# Interface changes in a nanobody designed against a ketosteroid isomerase-like protein

The target is a ketosteroid isomerase-like protein from Micrococcales.

Target sequence: MSADLTATTLRYYAMVDAGDVDGVIDWFAPEATYWRPGYPPMVGREALREFYGGERVIEYGAHTVEDLLVDGDRVAVRGRFEGELKDGSTARLGFADFLRYDGDGRVVERRSYFDTPAV

Starting nanobody, numbered sequentially rather than by an antibody scheme: QVKLEESGGGLVQAGGSLRLSCAASERISSLRSMAWFRQAPGAEREFVAVIRGIGGRTYYADSVKGRFTISRDNAKVTVYLQMNNLKREDTAVYFCAVVGAVIRKNLEVVAVYWGQGTQVTVSS

The predicted pose of the binder on its target:
């Protein structure tokens, strides 16, 4: 993988924090799959746009990336998230993301894990 | 779709002070993280200071720590940069930005939306 996957991955979190839904969707490959705790797998940009454009419960959030490891077309991220939910409550949690990129620098697979099981 | 307008730049003697303002052009009430960057002629933009939306925590580049203060208007999304004890190397165009608060070992933030910039020139 010749793309700078560190920069590409950091830009994803920045775009999410800024509420740039179009930028977030463009980061995913057209047929990408996202496995997020509490959701069935989201497949393709249409499902992802419904999620980031409306179904996501977070009103505003901020990611802090604490560790980021690149191995070929794969990236592992560990960090913390602080946010306000659409119901006005706050969330604080640790997260991990495991990503696989295609040759164009877009994510084809994303798996998220959280350190707070909530339920 | 945030539009940002910086103001308050100008010519100032070394050792002097300036206060920059960044206002959103419309209806911005979100608690987004905001930052100042600067760009000297022939250089790349560099981070100056950030204030996080949640918690209001601030971080500064080492080159300005102790001299610059970022703050925001609690009633509006207006961000200020108070610049004290200005030095010739502070001469640059200063940009306000909406940022993701992506913090790594180097305290990196990633700008998503930019203002147009305001010139600060520090004379001897």
């Amino acid at each position: 993988m010749s793309a700078d996957l560190t920069a590409t991955t950091l830009r994803y979190y920045a775009m999410v924090d800024a509420g740039d839904v179009d930028g977030v969707i463009d980061w995913f490959a057209p047929e990408a799959t996202y496995w997020r705790p509490g959701y069935p797998p989201m497949v393709g940009r249409e499902a992802l746009r419904e999620f980031y454009g409306g179904e996501r419960v977070i009103e505003y959030g901020a990611h802090t990336v604490e560790d980021l490891l690149v191995d070929g077309d794969r990236v592992a991220v560990r960090g913390r998230f602080e946010g306000e939910l659409k119901d006005g409550s706050t969330a604080r949690l640790g997260f991990a993301d495991f990503l696989r990129y295609d040759g164009d620098g877009r994510v084809v697979e994303r798996r998220s894990y959280f350190d707070t099981p909530a339920v | 779709q945030v539009k940002l307008e910086e103001s308050g730049g100008g010519l100032v003697q070394a050792g002097g002070s300036l206060r920059l303002s960044c206002a959103a052009s419309e209806r911005i009430s979100s608690l987004r993280s905001m930052a100042w960057f600067r760009q000297a002629p022939g250089a790349e933009r560099e981070f100056v200071a950030v204030i996080r939306g949640i918690g209001g925590r601030t971080y500064y580049a080492d080159s300005v720590k102790g001299r610059f203060t970022i703050s925001r208007d609690n009633a509006k999304v207006t961000v200020y940069l108070q610049m004290n004890n200005l030095k010739r190397e502070d001469t640059a165009v200063y940009f306000c930005a909406v940022v993701g608060a992506v913090i790594r070992k180097n305290l990196e933030v990633v700008a998503v939306y930019w203002g147009q910039g305001t010139q600060v020139t520090v004379s001897s």

All structures are predictions, and the binding outcomes are computed from them rather than measured.

## 1. R52Y and I103N

Changing the starting nanobody by R52Y and I103N sends computed binding sharply down. In the template, the best design so far, CDR2 residue R52 hydrogen bonds to target T64, and CDR3 residue I103 forms a backbone hydrogen bond with target V65. The mutant cannot be placed reliably, so its contacts are unknown. Tyrosine may be too rigid to reproduce the arginine's bond, although either change could be responsible.

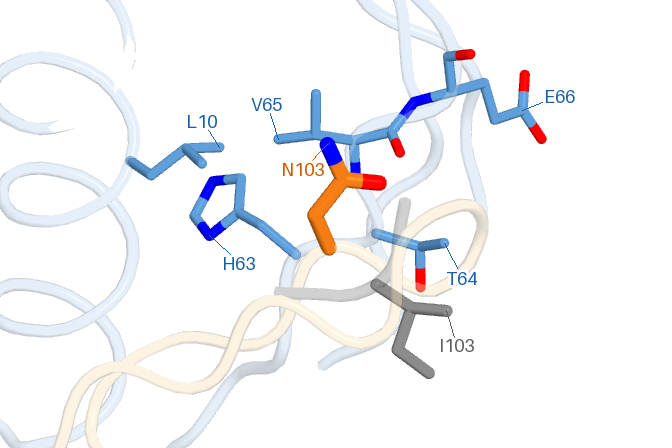
I103N overlaid on the template pose near target L10 and H63 to E66, with the old side chain gray, the new one orange and target residues blue. In every panel, a dashed line is a polar contact in that particular model; the discussion ignores those that don't recur across predictions.

## 2. I54T and A101H

The pair I54T and A101H is predicted to be severely damaging. Binder I54, in CDR2, rests on target strand residues E82 and G83, while A101 in CDR3 grazes target D17, H63 and T64. No dependable complex emerges for the mutant. Threonine offers less nonpolar surface, and histidine may need more room than the alanine site provides.

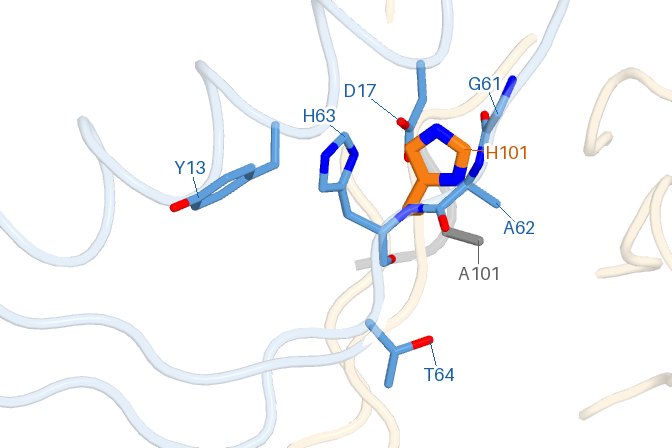
A101H overlaid on the template pose, with target Y13, D17, H63 and T64.

## 3. I54L and G100L

Together, I54L and G100L are computed to be highly unfavorable. Leucine keeps binder position 54 hydrophobic but alters the shape that lay against target E82 and G83. Binder G100 only brushes target helix residues A14 and D17, and a side chain there could crowd the helix or restrict CDR3. The mutant's placement is too uncertain to distinguish these possibilities.

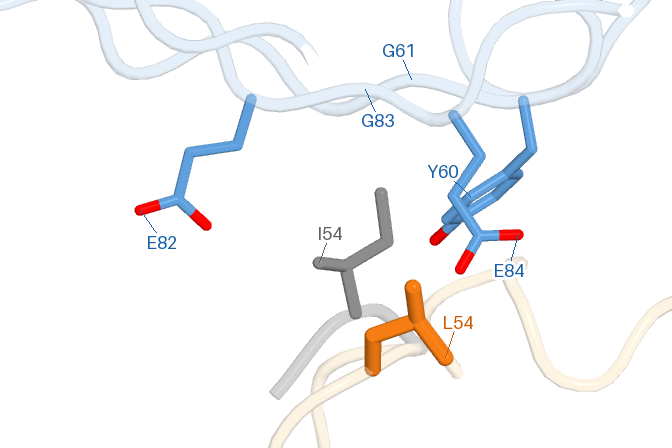
I54L superimposed on the template pose, with target Y60, G61, E82 and G83.

## 4. L31W, A111W and Y113L

With L31W, A111W and Y113L, computed binding falls steeply. In the template, CDR1 residue L31 lies against target Y60 and E84. In CDR3, the A111 backbone hydrogen bonds to target R11, and Y113 skims target A18 and D20. Two tryptophans may be hard to accommodate, but there is no reliable mutant structure to confirm a clash.

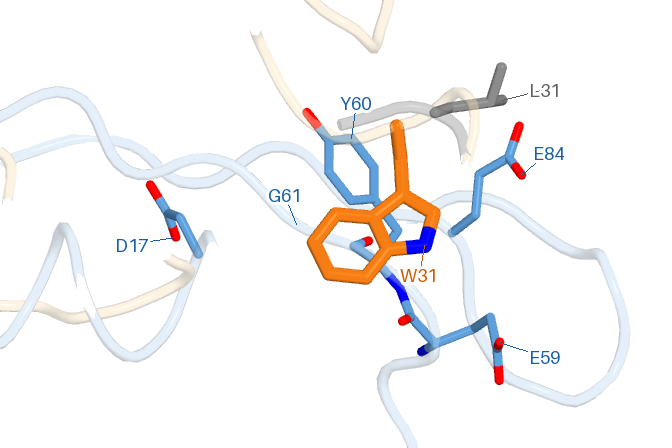
L31W overlaid on the template pose, with target D17, Y60 and E84.

## 5. L31I, I103V and A111T

The combination of L31I, I103V and A111T is predicted to be very damaging. These modest changes leave the nanobody without a credible placement. Binder positions 103 and 111 bond to target V65 and R11 through backbone atoms that remain available, and isoleucine could in principle still cover target Y60. The template's contacts do not explain so large a loss.

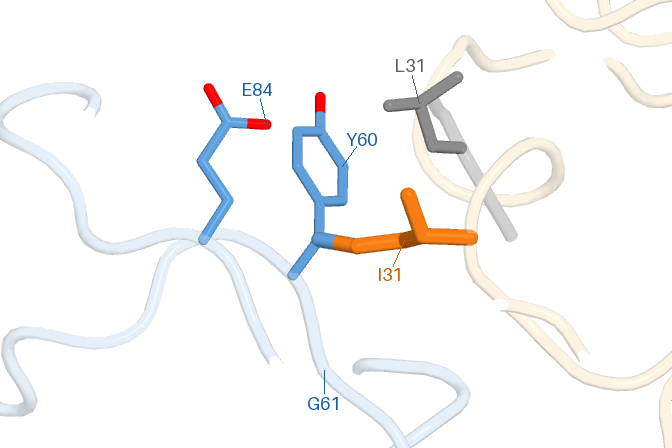
L31I with target Y60, G61 and E84.

## 6. L31V, G53I and V112F

Computed binding drops markedly with L31V, G53I and V112F. Binder V112 fits against target helix residues A14 and A18, where phenylalanine may be too large. L31V shortens the side chain on target Y60, and G53I could distort CDR2, although binder G53 has no consistent target contact. These remain inferences, since the mutant's orientation is unresolved.

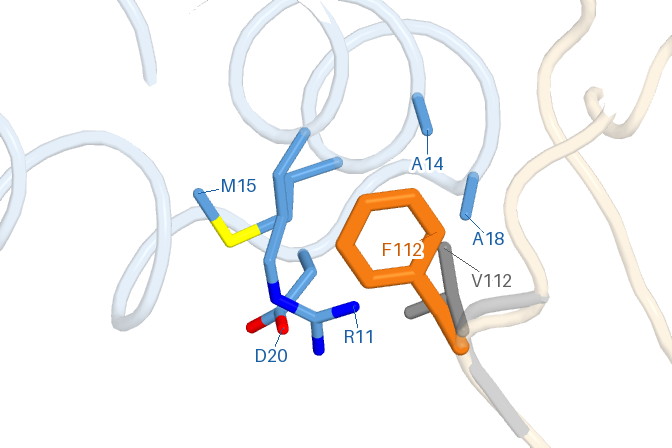
V112F superimposed on the template pose, with target A14, M15 and A18.

## 7. S33R and E108D

The mutant carrying S33R and E108D is computed to be strongly unfavorable. Binder S33 in CDR1 makes no persistent contact, and E108 in CDR3 only just reaches target L10. Neither old contact pattern explains the result, and the mutant has no trustworthy bound model. An indirect effect on loop shape is possible.

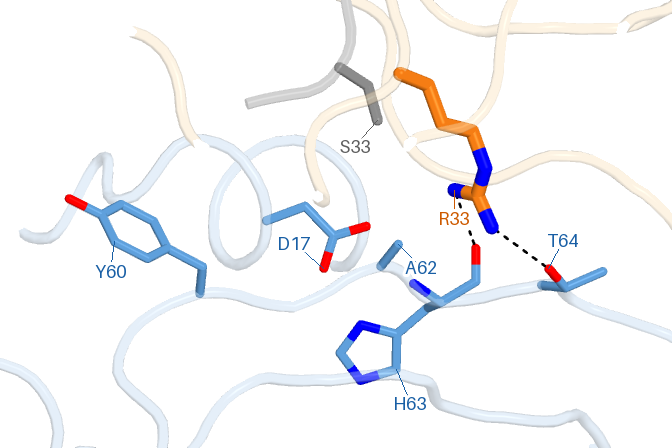
S33R with target D17, Y60, A62, H63 and T64.

## 8. R32Y, R52E and I103A

Introducing R32Y, R52E and I103A takes computed binding far down. In the template, CDR1 residue R32 hydrogen bonds to the backbone of target D17 and lies against A18 and Y60, spanning helix and strand. The mutant, which docks unreliably, lacks both this arginine and the one that bonds to target T64. Losing two long hydrogen bond donors is a plausible cause, though trimming binder I103 may contribute.

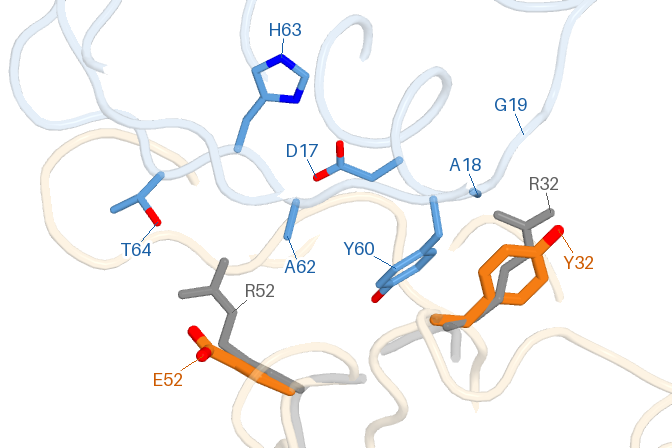
R32Y and R52E overlaid on the template pose, with target D17, A18, Y60 and T64.

## 9. L31F, G100F and I103L

The changes L31F, G100F and I103L are predicted to be highly damaging. They affect binder sites beside target Y60, the helix at A14 and D17, and strand residue V65, respectively, and yield no convincing complex. As in mutant 3, a large residue replaces binder G100, consistent with limited room there, though neither mutant tests that change alone.

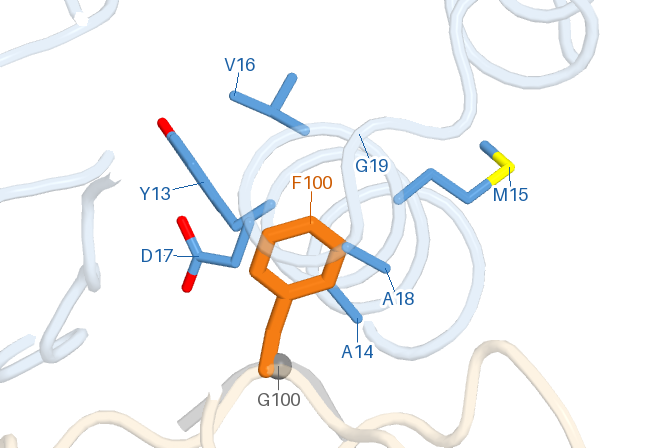
G100F superimposed on the template pose, with target Y13 through G19.

## 10. L31A, I54L and V110G

Computed binding goes down substantially with L31A, I54L and V110G. Alanine removes most of the binder side chain that covered target Y60 and E84, and glycine removes the CDR3 side chain resting on target A14. Reduced packing is a reasonable explanation, perhaps compounded by reshaping position 54, but the new contacts cannot be assigned.

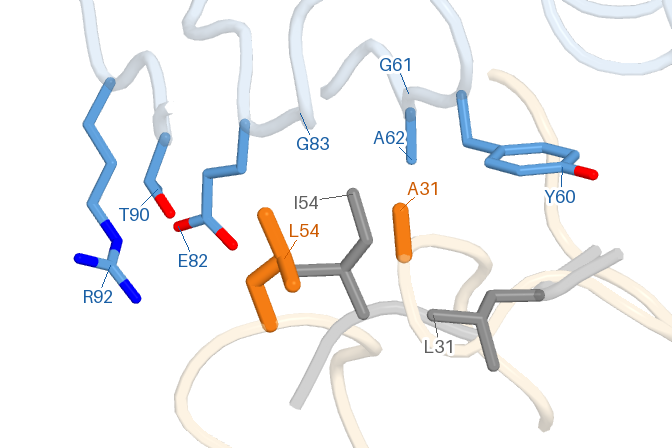
I54L and L31A with target Y60, G61, E82 and G83.

## 11. L31F and A111L

Pairing L31F with A111L is computed to be very unfavorable. A phenylalanine at binder position 31 might be expected to stack on target Y60, yet no reliable arrangement appears. The ring may fit poorly, or leucine at 111 may displace the backbone that bonds to target R11.

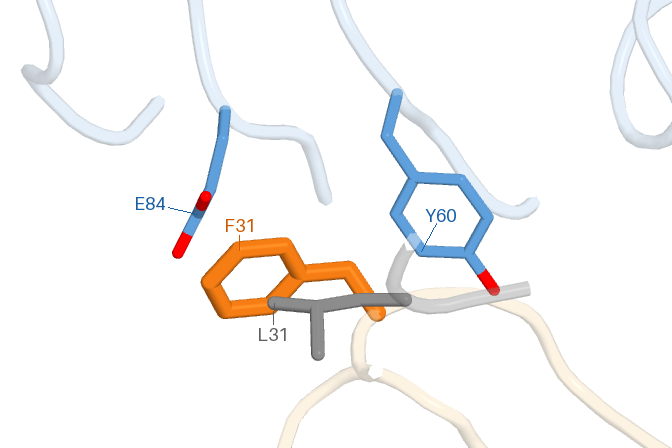
L31F overlaid on the template pose, with target Y60 and E84.

## 12. L31M, G100K and Y113N

The set L31M, G100K and Y113N is predicted to be severely damaging. Methionine preserves a nonpolar side chain near target Y60, whereas lysine adds bulk and charge beside the helix, and asparagine removes the ring near target D20. The mutant's position is undetermined. Any attraction between lysine and target D17 appears insufficient to offset the combined cost.

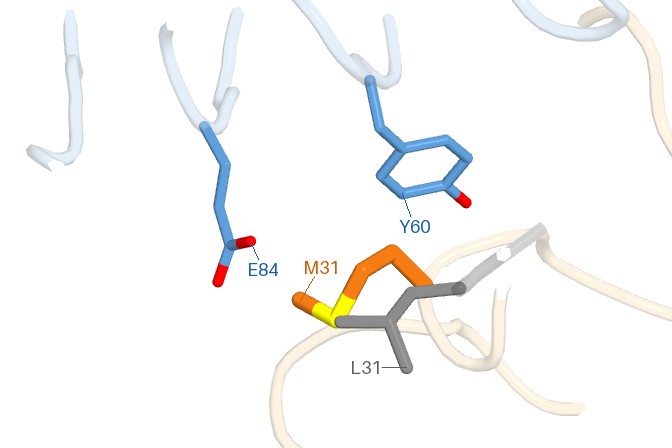
L31M superimposed on the template pose, with target Y60 and E84.

## 13. V102M, I103V and R104P

With V102M, I103V and R104P, computed binding plunges, and the starting design remains the template. Binder V102 nestles among target L10, Y13, A14 and V65, while R104 lies against L10 and V65. Proline lacks a backbone NH and may disrupt the neighboring strand pairing between binder 103 and target V65. Without a dependable mutant model, this is tentative.

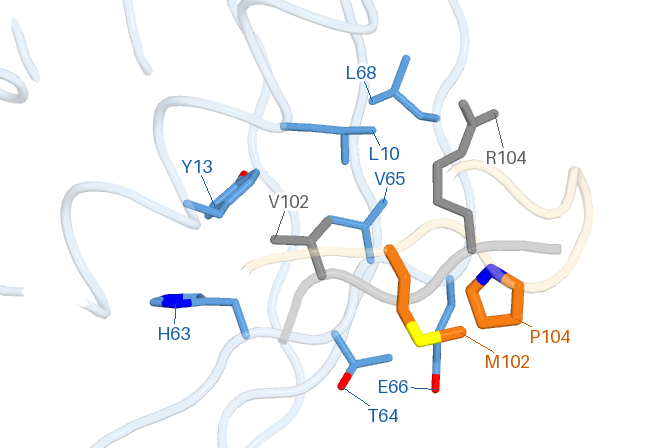
V102M and R104P with target L10, Y13 and H63 to E66.

## 14. I28S and L31R

With I28S and L31R, computed binding goes up, and this mutant becomes the template. Binder R31 retains the packing on target Y60 and forms a salt bridge with E84, which leucine could only lie against. Arginine suits this site because its long stem can cover a ring while its charged tip meets a carboxylate. Also in CDR1, S28 grazes target Y60, whereas I28 had no consistent contact.

Elsewhere, binder R52 gains a hydrogen bond to the target H63 backbone, and I54 trades contact with target G83 for G61. The salt bridge is a likely contributor, but the two changes are not tested separately.

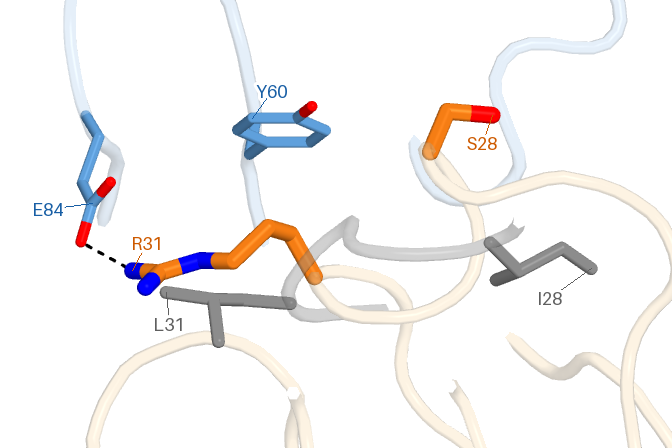
L31R and I28S with target Y60 and E84.

## 15. R52F, A101F and V112M

On the new template, R52F, A101F and V112M are computed to be strongly unfavorable. Phenylalanine cannot supply the side-chain hydrogen bonds of binder R52 to target H63 and T64. In this template, A101 sits against target Y13 and A14 with its backbone bonded to D17, and V112 covers target A14, M15 and A18. Larger residues may push CDR3 off this helix, although the mutant cannot be positioned with confidence.

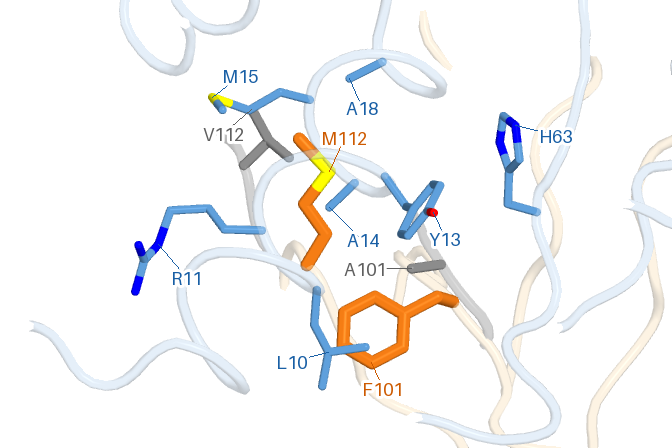
A101F and V112M with target Y13, A14, M15 and A18.

## 16. R57S, V102F and E108R

The changes R57S, V102F and E108R are predicted to be highly advantageous, and all three enter the template. In the preceding template, binder V102 already forms backbone hydrogen bonds with target H63 and V65. F102 keeps both and adds packing against T64, suggesting that a broad ring reinforces the strand pairing. Binder I54 regains target G83, while R52 loses its bond to H63.

Neither position 57 in CDR2 nor 108 in CDR3 holds a steady target contact before or after. F102 therefore offers the most visible explanation, but indirect effects of the other changes cannot be excluded.

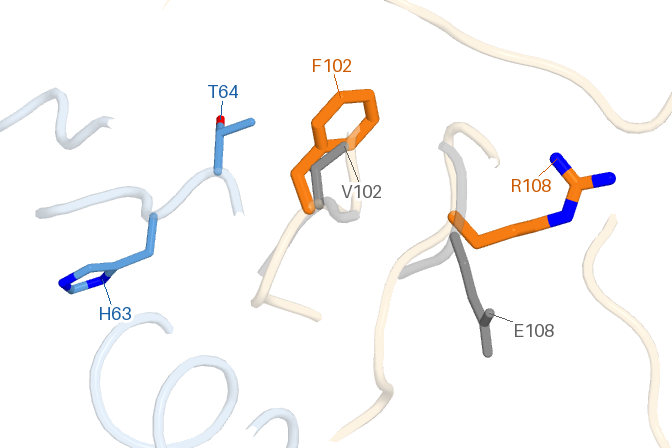
V102F and E108R with target H63 and T64.

## 17. R31Y and R32W

Computed binding falls sharply with R31Y and R32W. Tyrosine cannot maintain the salt bridge from binder position 31 to target E84, and tryptophan is unlikely to reach the target D17 backbone as R32 does. The mutant has no well-defined placement, suggesting that aromatic bulk near target Y60 does not replace these polar contacts.

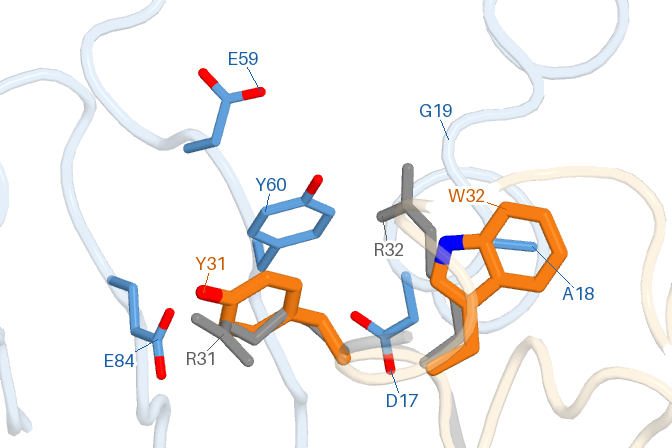
R31Y and R32W overlaid on the template pose, with target D17, A18, Y60 and E84.

## 18. I103P and Y113S

Combining I103P and Y113S is predicted to be very damaging. In the template, I103 touches target L10 and Y113 rests on target D20. Proline could bend the CDR3 segment that pairs with the target strand, while serine gives up the ring's contact surface. The mutant's bound geometry is uncertain, and either change may matter.

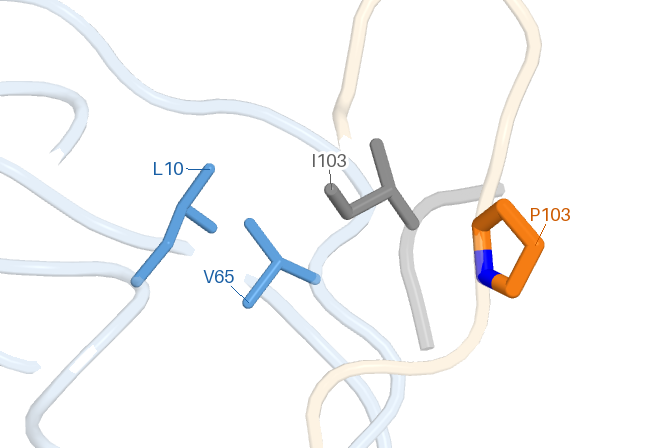
I103P with target L10 and V65.

## Final design and target preferences

The best design is mutant 16, which carries I28S, L31R, R57S, V102F and E108R. Its computed binding is far above that of the start, and its interface is predicted with confidence.

Final sequence: QVKLEESGGGLVQAGGSLRLSCAASERSSSRRSMAWFRQAPGAEREFVAVIRGIGGSTYYADSVKGRFTISRDNAKVTVYLQMNNLKREDTAVYFCAVVGAFIRKNLRVVAVYWGQGTQVTVSS

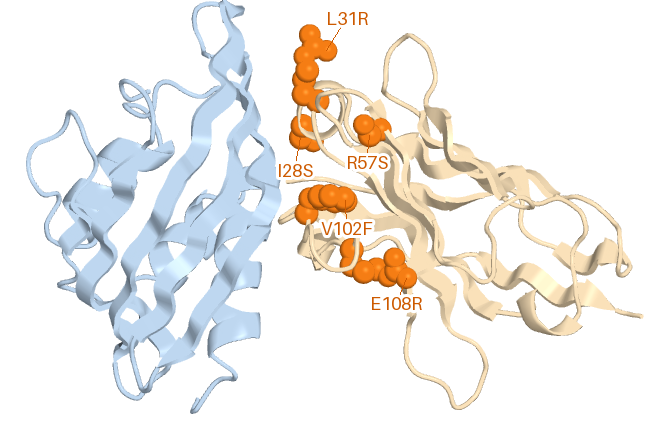
The final complex, with the target pale blue, the binder pale orange and side chains that differ from the start as orange spheres.

The predictions favor a binder that engages both the target's helix and its neighboring strands. Because every mutant combines changes, preferences at single positions are inferred. In CDR1, arginine is favored at 31, covering target Y60 and pairing with E84, and at 32, reaching the target D17 backbone. In CDR2, the preferred design keeps a long hydrogen bond donor at 52 for target T64, and isoleucine at 54 against target Y60, G61, E82 and G83.

In CDR3, the predictions favor an extended backbone, with binder 102 bonding to target H63 and V65, and 104 to V65. Along it, F102 lies on target T64, I103 on L10, and R104 on T64 and E66. Compact binder residues, V98, A101, V110 and V112, suit the helix around target A14 and A18, with Y113 covering target D20.

The predictions argue against bulk at binder positions 100, 101, 111 and 112, proline at 103 or 104, and loss of the arginines at 31, 32 and 52.